The starting design was a 121-residue nanobody lying across a largely helical surface of its target, a stage 0 sporulation protein A homolog from Bacillota.

Target sequence: MAGEQLDVLIVDDQAGVRFLLEIVVKEAGHRVHTAQNGLEAIEFAQSKRPDLIFMDVRMPLIGGLEALGEIKATNSMVQIIIMTAYGSEKTVSEAMKKGAYCCIAKPFDVNEIKELLDKFVYWRSHLAETAAGGY

Starting nanobody: EVQLLESGGGLVQPGGSLRLSCAASGFIFSNLFMSWVRQAPGKGPEWVSGIDNNGSSTYYAASVKGRFTISRDNSKNTLYLQMNSLRAEDTAVYYCARGLPLLEDFWRDPRGQGTLVTVSS

The predicted pose of the binder on its target:
Amino acid sequence: MAGEQLDVLIVDDQAGVRFLLEIVVKEAGHRVHTAQNGLEAIEFAQSKRPDLIFMDVRMPLIGGLEALGEIKATNSMVQIIIMTAYGSEKTVSEAMKKGAYCCIAKPFDVNEIKELLDKFVYWRSHLAETAAGGY
Amino acid sequence: EVQLLESGGGLVQPGGSLRLSCAASGFIFSNLFMSWVRQAPGKGPEWVSGIDNNGSSTYYAASVKGRFTISRDNSKNTLYLQMNSLRAEDTAVYYCARGLPLLEDFWRDPRGQGTLVTVSS
Repeated sequence: MAGEQLDVLIVDDQAGVRFLLEIVVKEAGHRVHTAQNGLEAIEFAQSKRPDLIFMDVRMPLIGGLEALGEIKATNSMVQIIIMTAYGSEKTVSEAMKKGAYCCIAKPFDVNEIKELLDKFVYWRSHLAETAAGGY
Repeated sequence: EVQLLESGGGLVQPGGSLRLSCAASGFIFSNLFMSWVRQAPGKGPEWVSGIDNNGSSTYYAASVKGRFTISRDNSKNTLYLQMNSLRAEDTAVYYCARGLPLLEDFWRDPRGQGTLVTVSS
């Protein structure tokens, strides 16, 4: 099971959403961390370098799309999934332009979250096996 | 609108070299991990190489390690793949891709036409 455990950050200002996702991620066998807004997410990502972030769009202070841009600028390998209840084409387009892996709708399907977690375990393991330094 | 434009493919003999380019626009290129993915005729996509946003870390599939070199120029929004010691099994259409694509999801993100590399024995 070593190498199969992700560090997952959940960013949402709604405690119920954080709690549900925390349970789902933990039951899937991963380490879970939480943040309540985009500023906390940026600070966490800079210090801890999570593998995967689930991030809401509309939060106080710094929203999810701004945080997405800042986090990707400092860690281009982190995978960021934008969560939104109001997935307009404009919001989805901006998220993808800033480098989100995908957007998912709230309320989310627990099985969809588990499938995403499994996909990222595979790719993290694949990348570790093929890593090479330098040019 | 996200655009990726691959070029530099062609017909070469085994042992030859080619340099592929990918011109990117419509997104913040300098923030993103970038990859090369290839698809041989009748096969699914195969990840080839990746590079982080500032070029400090590079990654290669075992089948190409030591022969291919990925690089980027963020001032030109351009990704490169130097391919040396080419083999017949390297024959494929080569695509650049944003991020580290999960291959089952490869076609969900905007794609260029790719650039065909043919290595004939």

Every structure and binding effect here was predicted by computation, and none was measured. Residues are numbered sequentially along each chain, not by an antibody scheme.

CDR1 reached from target Lys97 to Met77, and CDR2 lay against target Ala73 and Ser76. The binder's Trp47, Tyr59 and much of CDR3 covered the target's C-terminal helix around Trp123 and Leu127.

## Asn53→Val

Binder Asn53, in CDR2, hydrogen-bonded to the backbone of target Ala73 and, through its own backbone, to Ser76. The Asn53→Val variant's engagement with the target likely faded. It could not be placed reliably, but valine has no side-chain amide, so losing the Ala73 bond is a plausible cause.

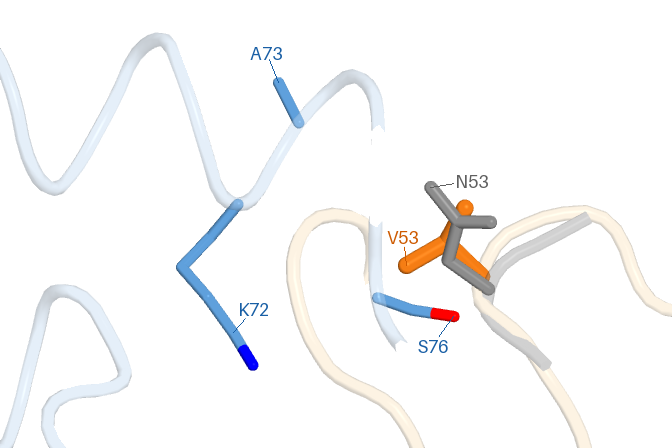
Asn53→Val beside target Lys72, Ala73 and Ser76, with the old side chain gray, the new one orange and target residues blue. These views use one predicted model apiece and draw its polar contacts as dashes; the text goes by what most predictions agree on, which may be fewer bonds.

## Pro101→Ser

Pro101, in the binder's CDR3, only grazed target Trp123. The predicted effect of Pro101→Ser on affinity was detrimental, so the starting design remained the parent. No dependable pose emerged. Proline restricts the backbone, and its value may have lain in shaping the loop.

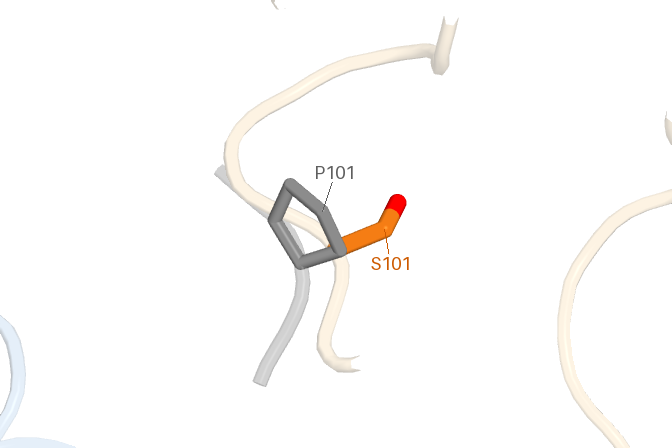
Pro101→Ser laid onto the parent's pose, with no target residue near enough to draw.

## Gly99→Asn

Binder Gly99, also in CDR3, had no consistent contact. The Gly99→Asn form was predicted to grip the target more tightly, and it became the parent. The asparagine hydrogen-bonded to target Lys72 and the backbone of the target's own Gly99. The backbones of binder Ile28 and Leu102 gained bonds to target Lys97 and Tyr101, respectively, while binder Asp105 lost its bond to Tyr101. The amide probably reached polar partners that glycine had left unused.

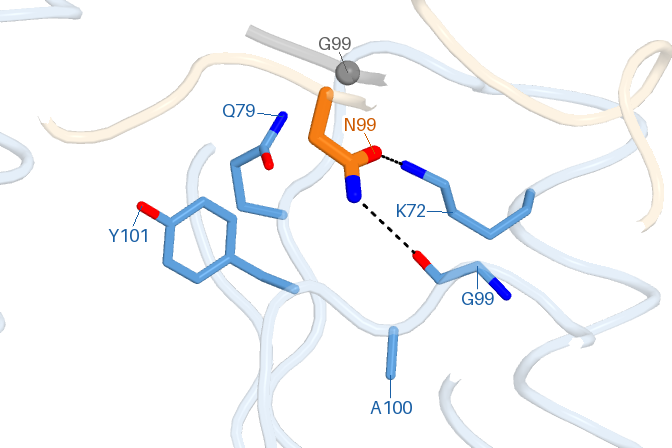
Gly99→Asn among target Lys72, Gln79, Gly99, Ala100 and Tyr101.

## Phe33→Tyr + Tyr59→Asn

Binder Phe33 in CDR1 rested against target Ser76 and Met77, and Tyr59 in CDR2 against target Met77, Leu127 and Ala131. Swapped into the parent, Phe33→Tyr + Tyr59→Asn severely impaired modelled binding. The pose was uncertain. Adding a hydroxyl or removing a ring could each have disturbed the nonpolar packing around Met77.

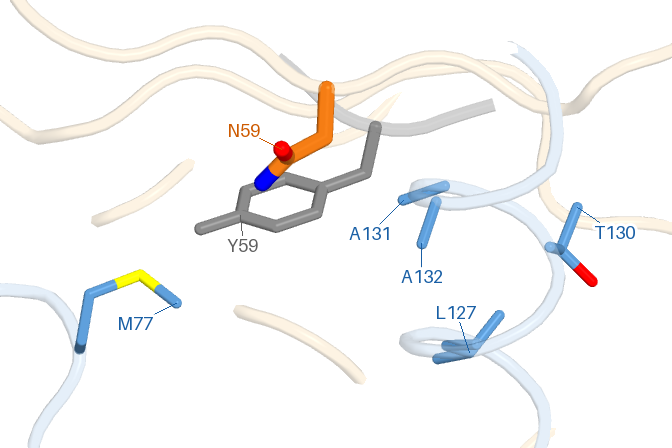
Tyr59→Asn near target Met77, Leu127, Thr130, Ala131 and Ala132.

## Leu100→Phe

Binder Leu100, in CDR3, leaned on target Trp123 and Leu127. With Leu100→Phe, computed binding came out about equal to the parent's, and the change was not kept. The ring added target Met77 to those contacts, and a few others formed elsewhere, but binder Asn99 lost its bond to target Lys72 and binder Leu102 left target Phe120. Gains and losses may have cancelled.

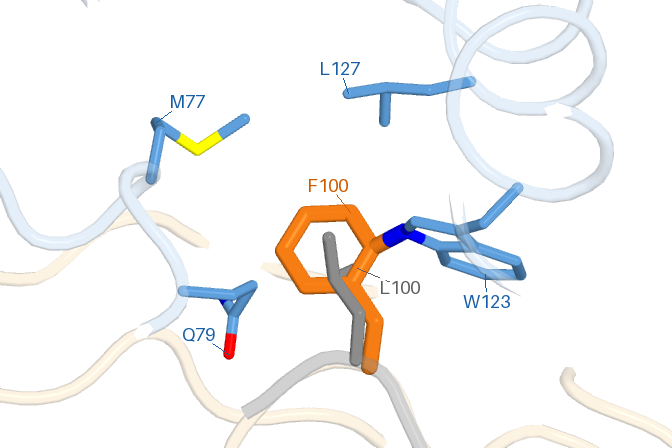
Leu100→Phe with target Met77, Gln79, Trp123 and Leu127.

## Arg98→Leu

Binder Arg98, at the base of CDR3, hydrogen-bonded to the backbone of target Met96. Arg98→Leu made predicted binding essentially no different, and arginine stayed. Leucine found no lasting contact, suggesting that the bond had contributed little.

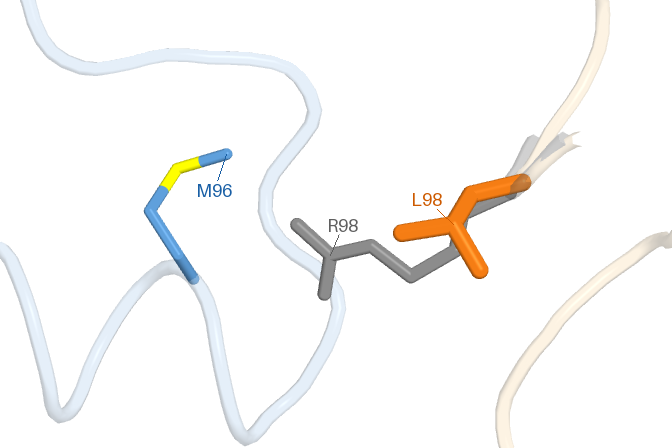
Arg98→Leu next to target Met96.

## Leu102→Ile

In CDR3, binder Leu102 touched target Tyr101, Lys119, Phe120 and Trp123, with its backbone bonded to Tyr101. The Leu102→Ile variant's engagement likely remained steady, and the parent stood. Isoleucine gave up that bond and Trp123, while binder Tyr59 drew away from target Leu127 and Ala131. A nonpolar side chain of equal size apparently sufficed, though the contacts do not explain why the losses were tolerated.

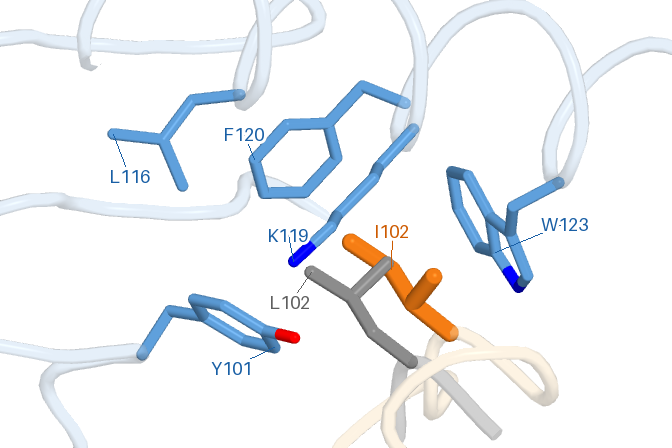
Leu102→Ile among target Tyr101, Leu116, Lys119, Phe120 and Trp123.

## Thr58→Asp

Binder Thr58, in CDR2, shared a backbone-to-backbone hydrogen bond with target Ala132. No real effect on affinity was expected from Thr58→Asp, which was set aside. Aspartate held no stable contact, so this bond near the target's tail seemed dispensable.

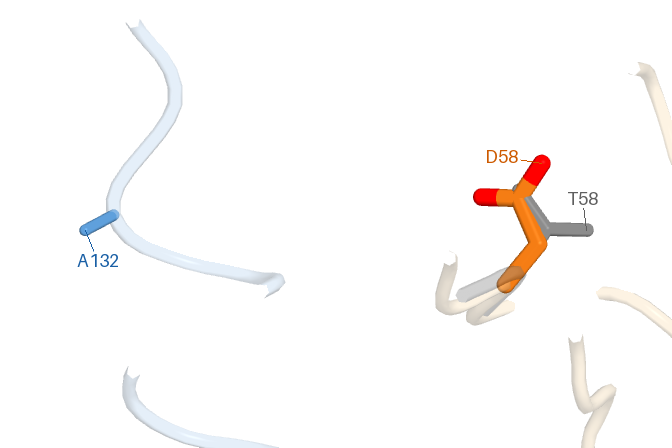
Thr58→Asp beside target Ala132.

## Phe27→Val

Binder Phe27, in CDR1, lay against target Lys97. The Phe27→Val form was modelled as gripping more tightly and became the parent, retaining Asn99. Valine still touched Lys97, now joined by binder Ile28. Binder Asn31 gained a bond to the backbone of target Lys98, and binder Arg98 settled against target Met96. The smaller side chain may have let its neighbours approach more closely.

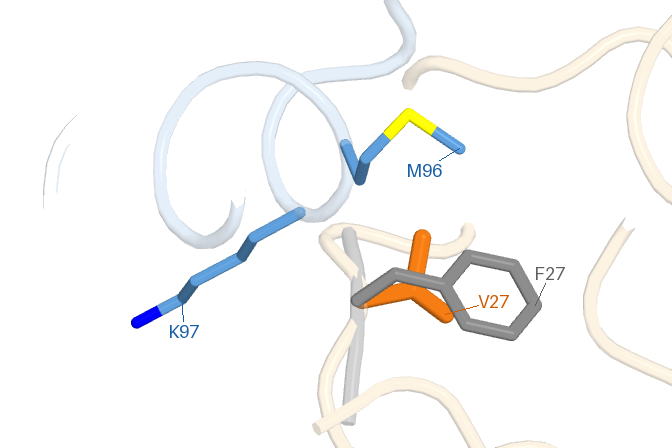
Phe27→Val with target Met96 and Lys97.

## Asn31→Tyr + Leu100→Phe

Besides bonding to target Lys98, binder Asn31 in CDR1 nestled against target Lys72 and Ala73, while binder Leu100 still met Trp123 and Leu127. Introduced into the parent, Asn31→Tyr + Leu100→Phe greatly impaired predicted binding. No trustworthy pose resulted. Since phenylalanine had been tolerated earlier, the bulky tyrosine is the likelier culprit, although it was never tested alone.

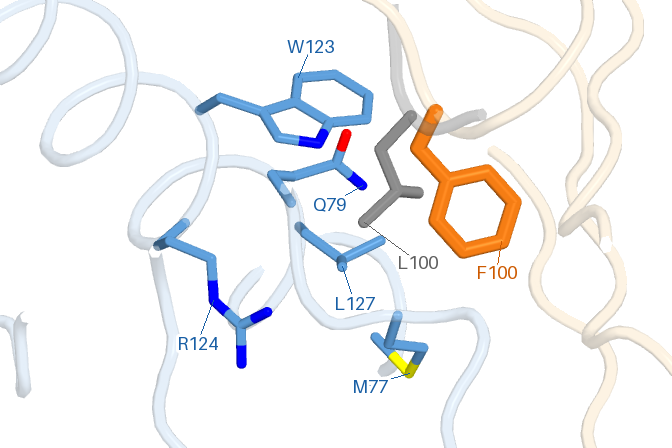
Leu100→Phe laid onto the parent's pose, near target Met77, Gln79, Trp123, Arg124 and Leu127.

## Asn31→Gln + Asp52→Thr

This variant lengthened binder Asn31, by target Lys72, Ala73 and Lys98, and replaced Asp52 in CDR2, which brushed target Ser76. With Asn31→Gln + Asp52→Thr, computed binding came out far weaker than the parent's. The binder's placement was unclear. Position 31 may have room only for a short amide, or the aspartate may have supported CDR2.

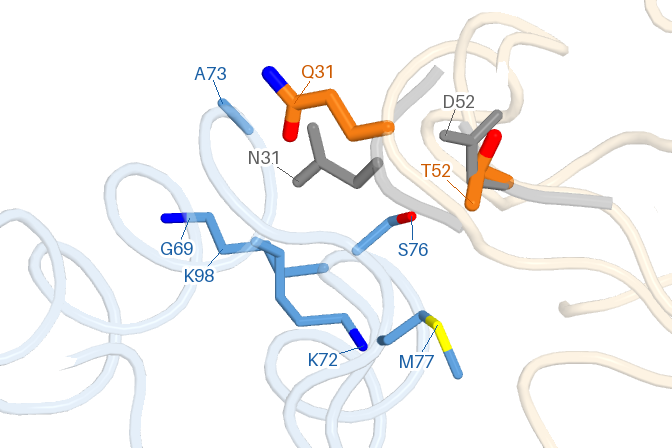
Asn31→Gln + Asp52→Thr with target Gly69, Lys72, Ala73, Ser76, Met77 and Lys98.

## Pro101→Phe

Binder Pro101 still made only glancing contact with target Trp123. Pro101→Phe made predicted binding much weaker. There was no reliable pose to inspect, but setbacks with both a small polar residue and a large aromatic one point toward a need for proline's backbone geometry.

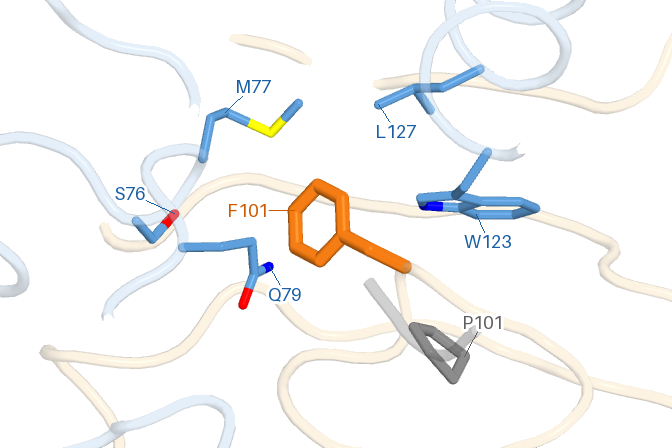
Pro101→Phe near target Ser76, Met77, Gln79, Trp123 and Leu127.

## Leu100→Phe + Glu104→Asp

In CDR3, binder Leu100 sat on target Trp123 and Leu127, while Glu104 by now had no persistent contact. The Leu100→Phe + Glu104→Asp variant's engagement likely intensified greatly, and it became the parent.

Phe100 fitted against target Gln79, Phe120, Trp123 and Leu127, its backbone bonding to Tyr101, whereas Asp104 just skimmed target Lys119. Binder Tyr59 and Tyr60 picked up target Thr130, though binder Ile28, Trp47 and Leu102 lost some packing. Phenylalanine alone had been neutral in an earlier parent, so the credit belongs to the pair. The shorter acid, or the Val27 now present, may have helped the ring seat differently.

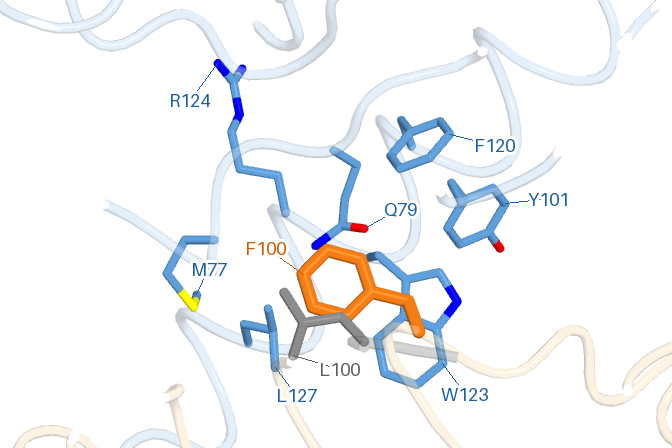
Leu100→Phe among target Met77, Gln79, Tyr101, Phe120, Trp123, Arg124 and Leu127.

## Phe33→Tyr + Asn53→Ile

Binder Phe33 touched target Met77, and binder Asn53 hydrogen-bonded to target Ala73 and Ser76. The expected effect of Phe33→Tyr + Asn53→Ile on affinity was strongly detrimental. No convincing pose was found. Isoleucine, like valine, cannot make asparagine's side-chain bonds, but the tyrosine had also appeared in an unfavorable pair, so either could have been responsible.

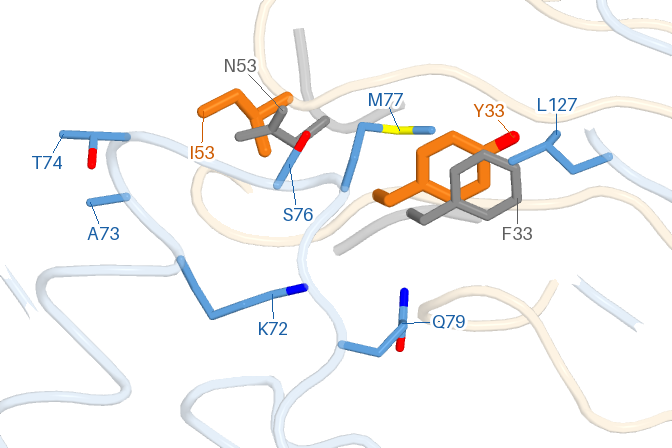
Phe33→Tyr + Asn53→Ile near target Lys72, Ala73, Ser76, Met77 and Gln79.

## Tyr59→Trp

Binder Tyr59 spanned target Met77, Leu127, Thr130 and Ala131. The Tyr59→Trp form was predicted to grip far less tightly. Tryptophan kept all but Thr130. Some packing formed elsewhere, but binder Trp47 left target Trp123, and binder Asn99 lost target Gln79 and its bond to target Gly99. The larger ring may have shifted the binder off these central contacts.

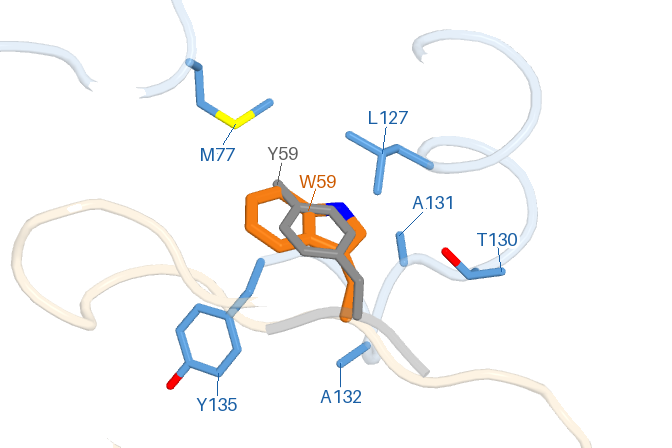
Tyr59→Trp with target Met77, Leu127, Thr130, Ala131, Ala132 and Tyr135.

## Leu102→Tyr

Binder Leu102 now rested on target Tyr101 and Lys119. Placed in the parent, Leu102→Tyr sharply impaired modelled binding. Tyrosine kept both partners, and amid small gains elsewhere, binder Asn31 lost target Ala73. These contacts hardly explain so large a drop, though the tolerance of isoleucine suggests a limit on size or polarity.

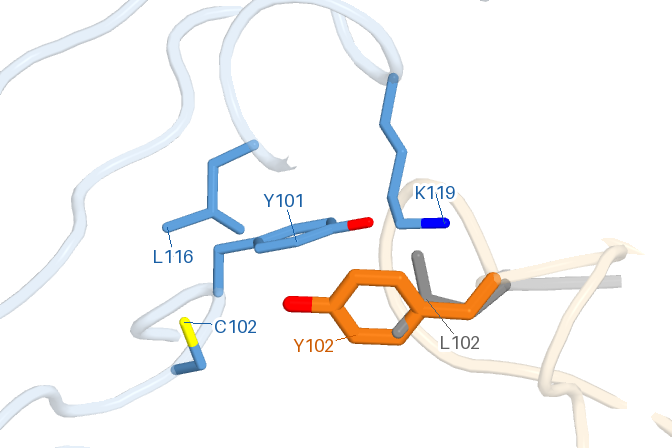
Leu102→Tyr beside target Tyr101, Cys102, Leu116 and Lys119.

## What this target wants

The best design carried Phe27→Val + Gly99→Asn + Leu100→Phe + Glu104→Asp. It was predicted to bind far better than the start, with a confidently modelled interface.

Final nanobody: EVQLLESGGGLVQPGGSLRLSCAASGVIFSNLFMSWVRQAPGKGPEWVSGIDNNGSSTYYAASVKGRFTISRDNSKNTLYLQMNSLRAEDTAVYYCARNFPLLDDFWRDPRGQGTLVTVSS

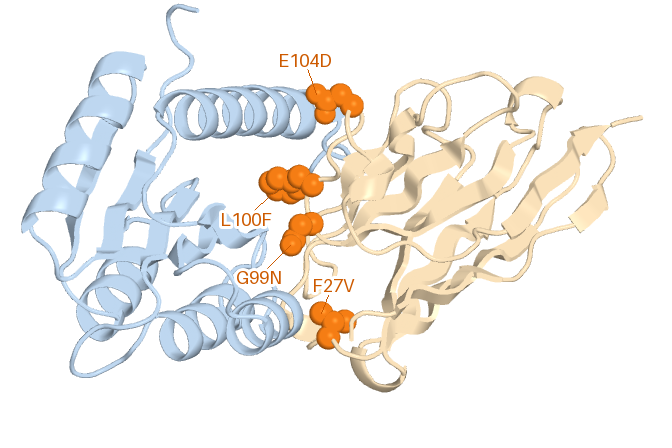
The final complex, with the target pale blue, the binder pale orange and side chains that differ from the start as orange spheres.

The predictions favor a binder that combines nonpolar packing on the C-terminal helix with hydrogen bonds to exposed target backbone. Binder Trp47, Tyr59 and Phe100 supply aromatic surface around target Trp123, Leu127 and Thr130, with Phe100 favored only alongside Asp104. Short amides at binder positions 31, 53 and 99 suit the backbone at target Lys98, Ala73 and Gly99, respectively.

Around these, the predictions favor the binder's compact Val27, Phe33 against target Met77, proline at 101, and leucine or isoleucine at 102, while positions 58 and 98 each tolerated a change. They argue against replacing Pro101, making position 53 nonpolar, or enlarging 59 or 102. Changes at 31, 33 and 52 also look risky, although that evidence comes only from pairs.